Target, the reactive intermediate deaminase TdcF from Bacteroidota: MKHKILTEKAPQPSGNYSQAIQVENLVFISGQLPIKDNILLLDDHHNACRQCLENISNICIAAGGTINDIVKLNVYYTDVNYSIALDEVITEFFEAPFPARIRLGVTVISKGAKIEIDAIMCKKK

Starting antibody Fv, numbered sequentially along each chain: VH: QVQLVQSGAEVKKPGASVKVSCKASGYTFTSYSINWVRQAPRQGLEWMGMIFPSNGVARYAQKFKDRVTMTRDTSTSTVYMELSSLRSEDTAVYYCARFAWYITPDDGRDYWGQGTLVTVSS VL: DIVMTQTPLSLSVTPGQPASISCRSSESLLDDDDFNYLYWYLHKPGQPPQLLIYLASYRASGVPDRFSGSGSGTDFTLKISRVEAEDVGVYYCMQRGGGRFTFGGGTKVEIK

Folding the sequences together gives this model.
């Protein structure tokens, strides 16, 4: 029933969770931090947002689709400028119709990250 | 310290193409989009599109989508805007720009190139 | 594309007097974080456009405090509390709330 999705092109899960889980044609993608090659990107709002979406994109590819199959984004930030940067960066990855979205300011994100994004993918087939 | 330097003025005949360059310096080139804006004589400002240097994706204004191509070269930190099938109404000053996005006390500003005059005449 | 409508088309202002420019968008520019993606520019002959106001109400770096922006949703206003000779030029609003950006038609400000 549940199928685990895992790619080495996105951060490995470090705990009791999966990088993503597929149920039928829906893929539930874990929160993606702006980590590339085990380095947390903190200094550049745009690059942090981009890295979160690149990690999600790589997971979508491993699930047999593309980032354009994302139907929902959940965005968490500790600094509003990450959320503002995302409004530009999201157009790098998506065209209309854009995914459904919630964005929330939070006090803490794990590992000291300033932005985290999770997503729901709906595969075409 | 952020600087956008454009190529020089060009004179073209109708039906030709023009390719304007914009060299960026003083920041991480792949972090931000580069926008192209023009102003023809007796006209207002027109946004033509933007390119994301990180992956080369471009988004074009509907008016220009069939005639404009934006590309980049990350090794030289340069973006290019090519406009084809030129008409006399394409005579304009063409600008590249990195737009401000953040709420910040020190750096709420755009960075614009100096502009490139393209003249289309027979 | 989102249509931006500016009024008036031109202003002739006595130095030291206030000026007000209106901008209306065909769609709301207010996002889910309550920011309005509306920007004001001054374009003077021979120079690139100069950003005056970002996110509807934030003054850009180096812009005098006589410039202020207000409004939300679809209706926005740029105010100049006391017009100076250096403020002559064409003012544009621009939206960045859609996937494609658009400028208003411009408002020419002159000193009489």
């Amino acid at each position: 029933m549940k199928h685990k999705i895992l790619t080495e092109k996105a951060p490995q899960p470090s705990g009791n969770y999966s990088q993503a889980i597929q149920v039928e044609n829906l893929v539930f993608i874990s929160g993606q931090l702006p980590i590339k090659d085990n380095i947390l990107l903190l200094d550049d709002h745009h690059n942090a947002c981009r890295q979160c979406l690149e990690n999600i994109s790589n997971i979508c590819i491993a699930a047999g689709g593309t980032i354009n199959d994302i139907v929902k984004l959940n965005v968490y930030y500790t600094d509003v400028n990450y959320s503002i940067a995302l409004d530009e960066v999201i157009t790098e990855f998506f065209e209309a119709p854009f995914p459904a979205r919630i964005r929330l300011g939070v006090t803490v994100i794990s590992k000291g990250a300033k932005i985290e994004i999770d997503a729901i993918m709906c595969k075409k087939k | 310290q952020v600087q956008l330097v454009q190529s020089g003025a060009e004179v073209k005949k109708p039906g030709a193409s023009v390719k304007v360059s914009c060299k960026a310096s003083g920041y991480t080139f792949t972090s931000y989009s580069i926008n192209w804006v023009r102003q023809a004589p007796r006209q207002g400002l027109e946004w033509m599109g933007m390119i994301f240097p990180s992956n080369g994706v471009a988004r074009y204004a509907q008016k220009f989508k069939d005639r404009v191509t934006m590309t980049r070269d990350t090794s030289t930190s340069t973006v290019y805007m090519e406009l084809s099938s030129l008409r006399s109404e394409d005579t304009a000053v063409y600008y590249c720009a990195r737009f401000a996005w953040y709420i910040t006390p020190d750096d709420g500003r755009d960075y614009w190139g100096q502009g490139t005059l393209v003249t289309v005449s027979s | 594309d989102i249509v931006m409508t500016q009024t008036p088309l031109s202003l002739s202002v006595t130095p030291g007097q206030p000026a007000s420019i209106s901008c209306r968008s065909s769609e709301s520019l207010l996002d889910d974080d309550d920011f309005n993606y509306l920007y004001w520019y001054l374009h003077k002959p021979g120079q690139p456009p100069q950003l005056l106001i970002y996110l509807a109400s934030y003054r850009a770096s180096g812009v005098p405090d006589r410039f202020s922006g207000s409004g939300s949703g679809t209706d926005f206003t740029l105010k100049i509390s006391r017009v100076e000779a250096e403020d002559v030029g064409v003012y544009y609003c621009m939206q960045r709330g859609g996937g494609r950006f658009t400028f208003g038609g411009g408002t020419k400000v002159e000193i009489k």

All structures and outcomes here were computed, so each verdict rests on a prediction rather than an assay.

## Mutant 1

Heavy-chain Asn55 to Ser was paired with light-chain Tyr37 to His. Asn55 had hydrogen-bonded to and rested against target Glu92, as Tyr37 had with target Asp87. Together, the swaps were predicted to favor complex formation by a wide margin, and this mutant became the parent.

Both new residues kept the hydrogen bonds, and heavy-chain Arg59 gained one to the backbone of target Glu92. The smaller serine may have eased the fit there, although neither swap was tested alone.

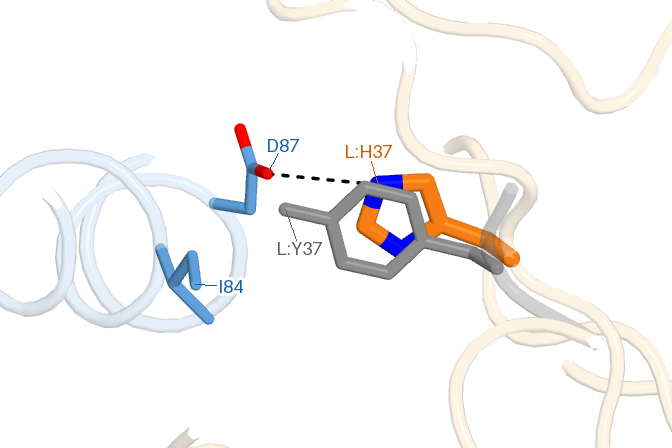
Light-chain Tyr37 to His near target Ile84 and Asp87, with the old side chain gray, the new one orange and target residues blue. These views use one predicted model apiece and draw its polar contacts as dashes; only those that persist from model to model count as bonds in the text.

## Mutant 2

Light-chain Asp31 to Ser accompanied the reversal of light-chain His37 to Tyr. Asp31 had formed a salt bridge with target Arg103 but lay near the like charge of target Asp87, the partner of His37. In simulations of the complex, this variant was predicted to bind about as favorably as the parent, which was retained.

Ser31 only grazed those target residues, while Tyr37 kept the bond to Asp87. Losing an attraction and a repulsion together may have balanced out, or the two swaps may have offset each other.

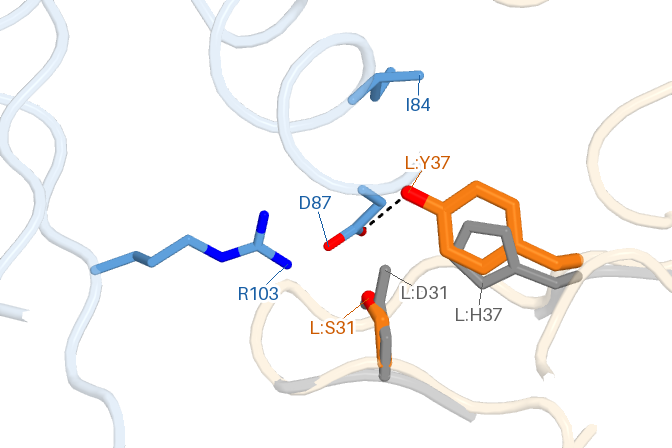
Light-chain His37 to Tyr and Asp31 to Ser, with target Ile84, Asp87 and Arg103.

## Mutant 3

The light chain received Asp32 to Leu, Asp33 to Leu and Gly99 to Leu. Asp32 had formed salt bridges with target Arg101 and Arg103, and Asp33 had paired with Arg103 while hydrogen-bonding to target Tyr77 and Ser83. Gly99 had scarcely reached target Thr91. Carrying all three leucines, the binder was predicted to bind far worse than the parent.

The aspartates' bonds vanished, and light-chain His37 lost its hold on target Asp87. Leu99 settled against target Thr91 and Phe98, but stripping the arginines of their charged partners probably outweighed any gain.

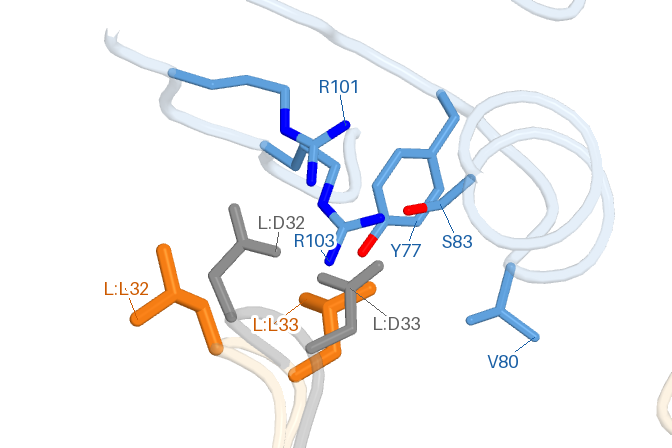
Light-chain Asp32 to Leu and Asp33 to Leu, with target Tyr77, Ser83, Arg101 and Arg103.

## Mutant 4

Light-chain Asp33 to Tyr changed only the partner of target Tyr77, Ser83 and Arg103. This swap was predicted to disfavor complex formation, and strongly so.

The tyrosine lay against target Val80 and Arg103 and still bonded to Ser83. However, the salt bridge and the Tyr77 bond were lost, as was the bond from light-chain His37 to target Asp87. Added bulk apparently could not replace negative charge here.

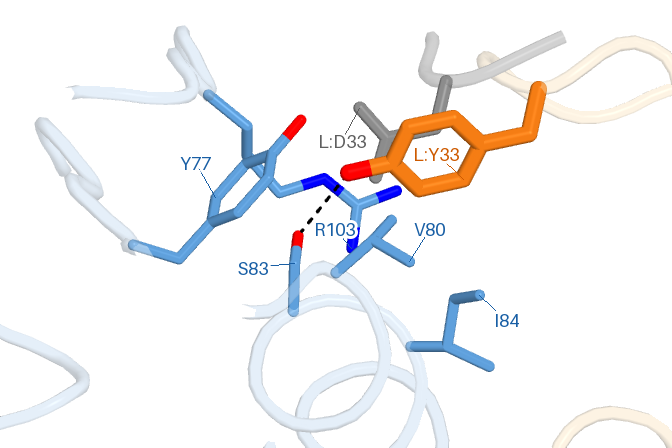
Light-chain Asp33 to Tyr, with target Tyr77, Val80, Ser83 and Arg103.

## Mutant 5

Heavy-chain Tyr32 to Ala and Trp101 to Ala replaced two aromatic side chains that had leaned on target His46. Trp101 had also packed against and hydrogen-bonded to target Glu88. In simulations, the variant was predicted to bind less favorably than the parent.

The alanines hardly reached the target. Heavy-chain Ser31 also lost hydrogen bonds to target Asp44 and Asn47, and heavy-chain Tyr102 lost its bond to the His46 backbone. One or both rings therefore seemed to brace neighboring contacts.

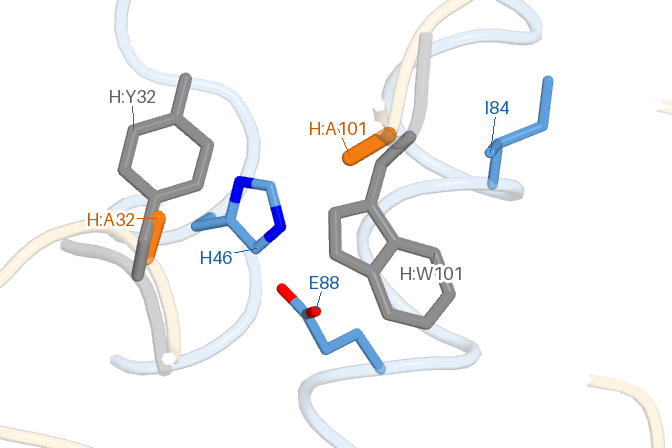
Heavy-chain Trp101 to Ala and Tyr32 to Ala, with target His46, Ile84 and Glu88.

## Mutant 6

Heavy-chain Tyr102 to Glu was combined with light-chain His37 to Tyr and Phe101 to Tyr. Tyr102 had covered target His45, His46, Asn81 and Ala85, bonding to His46. His37 had bonded to target Asp87, while Phe101 had no lasting target contact. Carrying these swaps, the binder was predicted to bind better than the parent, and replaced it.

Glu102 hydrogen-bonded to both target histidines, whereas contacts at the light-chain positions were unchanged. A carboxylate suits histidine donors, making Glu102 a plausible, though unisolated, source of the gain.

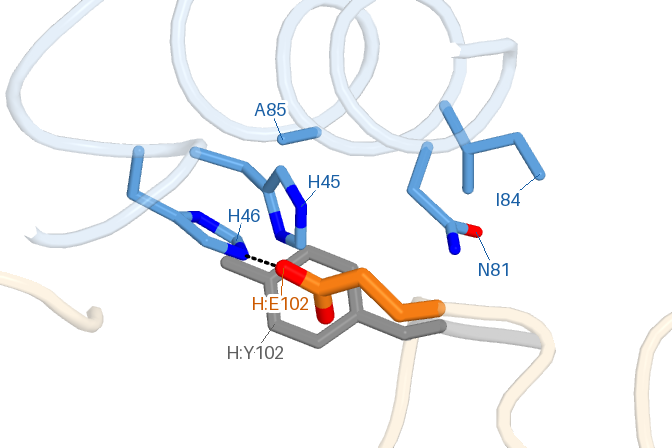
Heavy-chain Tyr102 to Glu, with target His45, His46, Asn81 and Ala85.

## Mutant 7

Heavy-chain Ser54 to Asn came with light-chain Phe35 to Asn. Ser54 had hydrogen-bonded to target Arg50 and Glu92, and Phe35 had covered target Val80 and Ile84. As modelled, the pair likely disfavored complex formation.

Asn54 traded the Arg50 bond for one to target Glu54, while Asn35 merely brushed Ile84. Uncovering that hydrophobic patch was a probable cost, though either swap could have contributed.

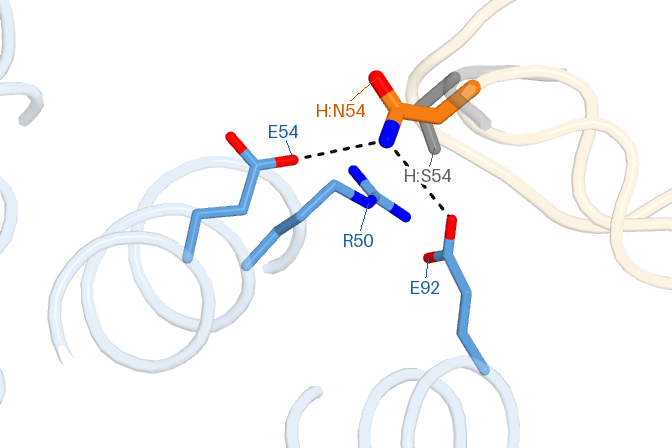
Heavy-chain Ser54 to Asn, with target Arg50, Glu54 and Glu92.

## Mutant 8

Heavy-chain Tyr32 to Met replaced a ring that had rested on target His46. The variant was computed to bind about as favorably as the parent and was not carried forward.

Methionine kept that contact. Heavy-chain Glu102 lost its bond to His46, while heavy-chain Trp101 gained contact with target Ile84. A flexible nonpolar side chain apparently served as well as the ring.

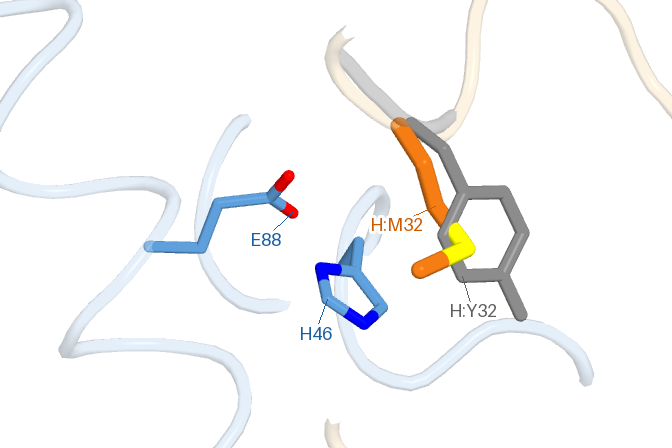
Heavy-chain Tyr32 to Met, with target His46 and Glu88.

## Mutant 9

Heavy-chain Ser55 to Asn and Glu102 to Ser joined light-chain Gly98 to Ile. Ser55 had bonded to target Glu92 and Glu102 to target His45 and His46, while Gly98 had no persistent contact. Carrying these swaps, the binder was expected to bind worse than the parent.

Asn55 kept the Glu92 bond and Ile98 reached target Phe98, but Ser102 left the histidines and bonded to target Asn81. The lost histidine bonds may explain the decline, although the returning asparagine or the isoleucine could share responsibility.

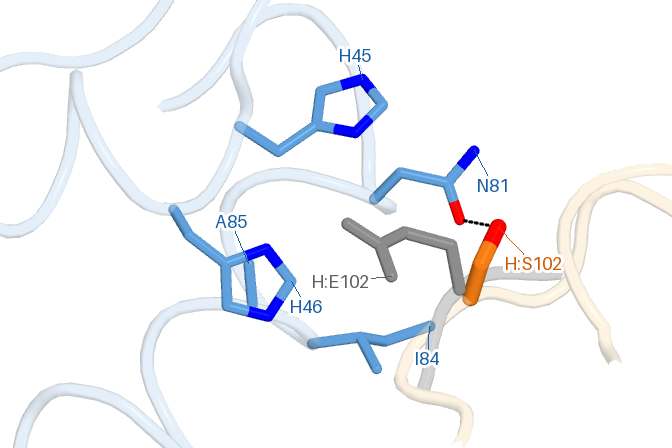
Heavy-chain Glu102 to Ser, with target His45, His46 and Asn81.

## Mutant 10

Light-chain Gly99 to Lys added a side chain where glycine had only skimmed target Thr91 and Phe98. The swap was predicted to disfavor complex formation.

Lysine lay against Phe98 and no contacts were lost elsewhere, so the contacts did not explain the result. The loop may have needed glycine's backbone freedom, or tolerated the charge poorly.

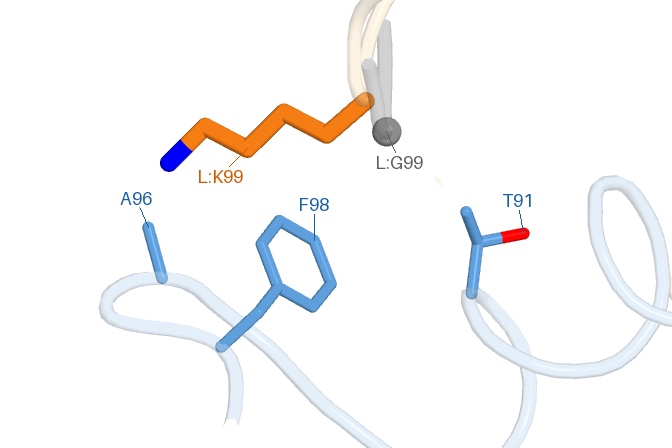
Light-chain Gly99 to Lys, with target Thr91, Ala96 and Phe98.

## Mutant 11

Heavy-chain Ser55 to Phe replaced a hydrogen-bond partner of target Glu92. In simulations, this variant was predicted to bind about as favorably as the parent, which stayed in place.

The ring gave up that bond but nestled against target Arg50, Glu54 and Phe93. The new packing presumably repaid the polar loss.

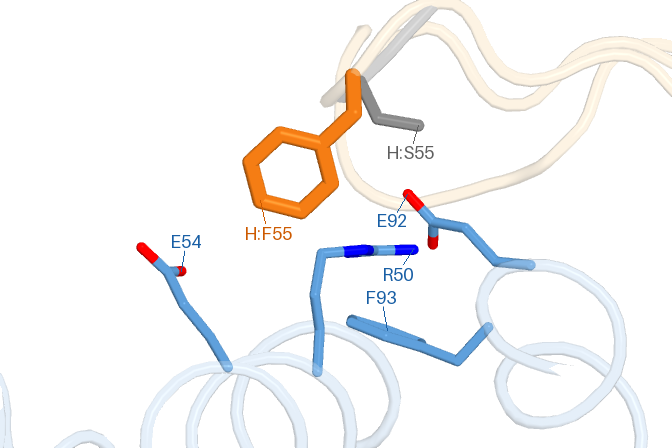
Heavy-chain Ser55 to Phe, with target Arg50, Glu54, Glu92 and Phe93.

## Mutant 12

Heavy-chain Glu102 to Asp was paired with light-chain Asp31 to Asn. Glu102 had bonded to target His45 and His46, and Asp31 had bridged to target Arg103 near target Asp87. Carrying both swaps, the binder was predicted to bind like the parent, and neither was kept.

The shorter Asp102 contacted only target Asn81, while Asn31 hydrogen-bonded to target Asp87 and Arg101. Relief of repulsion at position 31 may have offset the lost histidine bonds.

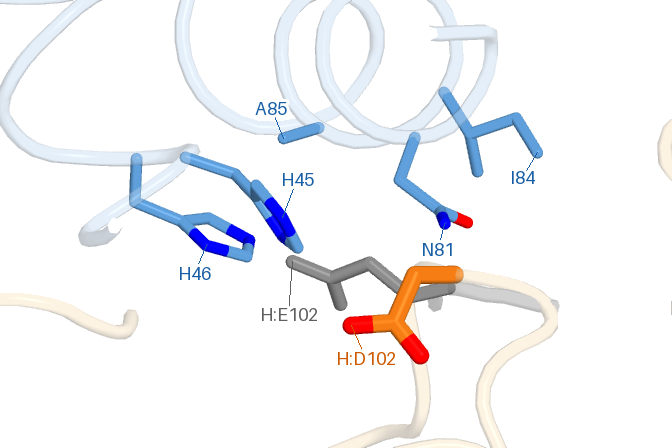
Heavy-chain Glu102 to Asp, with target His45, His46 and Asn81.

## Mutant 13

Light-chain Gly98 to Tyr altered a position with no stable target contact. As modelled, the swap likely left complex formation essentially unaffected, and the parent was retained.

The ring made only glancing contact with target Phe98, probably too little to matter.

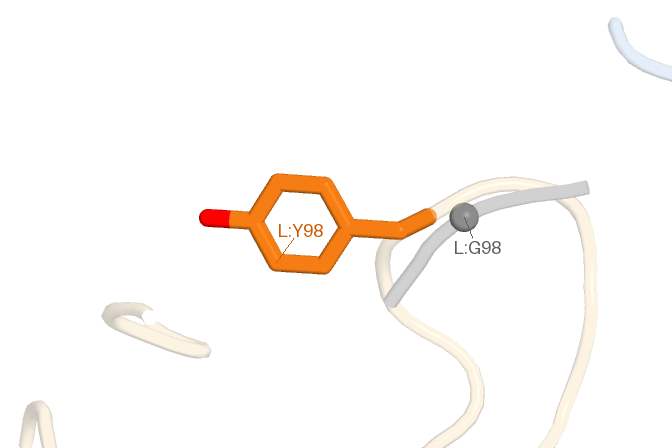
Light-chain Gly98 to Tyr, with no target residue close enough to be drawn.

## Mutant 14

Light-chain Asp31 to Ser, now made alone, replaced the carboxylate that had paired with target Arg103 beside target Asp87. In simulations, the variant was predicted to bind more favorably than the parent, and took its place.

Ser31 hydrogen-bonded to Arg103, and both heavy-chain Trp101 and light-chain Leu55 gained contact with target Ile84. Light-chain Asp33 lost its bond to target Tyr77 and now lay near Asp87, but less crowding of negative charge probably helped overall. In mutant 2, which had a different parent and a second swap, the same serine had not formed the Arg103 bond.

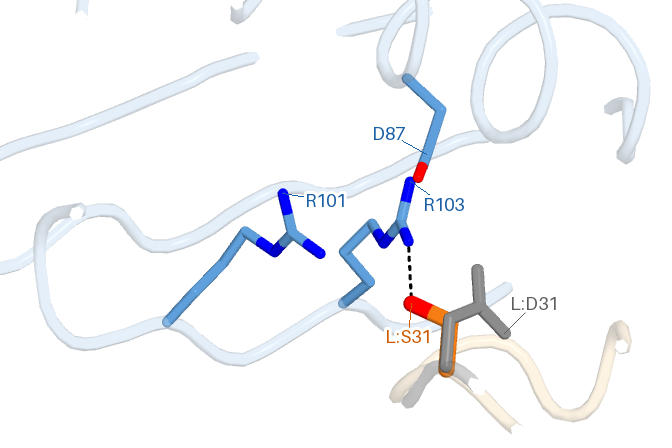
Light-chain Asp31 to Ser, with target Asp87, Arg101 and Arg103.

## What the predictions favored

Mutant 14 was the best design overall: VH: QVQLVQSGAEVKKPGASVKVSCKASGYTFTSYSINWVRQAPRQGLEWMGMIFPSSGVARYAQKFKDRVTMTRDTSTSTVYMELSSLRSEDTAVYYCARFAWEITPDDGRDYWGQGTLVTVSS VL: DIVMTQTPLSLSVTPGQPASISCRSSESLLSDDDFNYLYWYLHKPGQPPQLLIYLASYRASGVPDRFSGSGSGTDFTLKISRVEAEDVGVYYCMQRGGGRYTFGGGTKVEIK

It differed from the start by heavy-chain Asn55 to Ser and Tyr102 to Glu, and light-chain Asp31 to Ser and Phe101 to Tyr. Its interface was modelled with confidence, and its predicted binding was far better than that of the starting design.

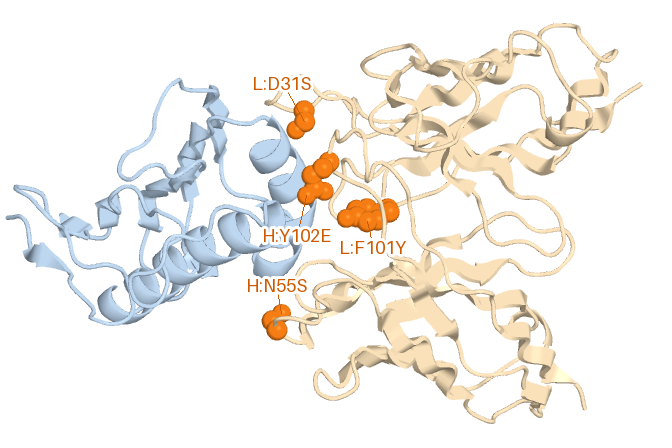
The final complex, with the target pale blue, the binder pale orange and side chains that differ from the start as orange spheres.

On the light chain, the predictions favored aspartates at 32 and 33 facing target Arg101 and Arg103, with the clearest evidence for Asp33. Near target Asp87 they favored neutral hydrogen-bonding residues: serine at 31, and tyrosine or histidine at 37. Light-chain Phe35 supplied hydrophobic cover for target Val80 and Ile84.

On the heavy chain, the favored designs set Trp101 against target His46 and Glu88, tyrosine or methionine at 32 against His46, and glutamate at 102 within reach of target His45 and His46. Heavy-chain Ser54 bonded to target Arg50 and Glu92, while neighboring position 55 accepted serine or phenylalanine. Several of these preferences rested on combined swaps.

The predictions argued most strongly against trading the light-chain Asp33 salt bridge for bulk. They also disfavored lysine at light-chain 99, trimming heavy-chain Tyr32 and Trp101 together, and placing asparagine at both heavy-chain 54 and light-chain 35.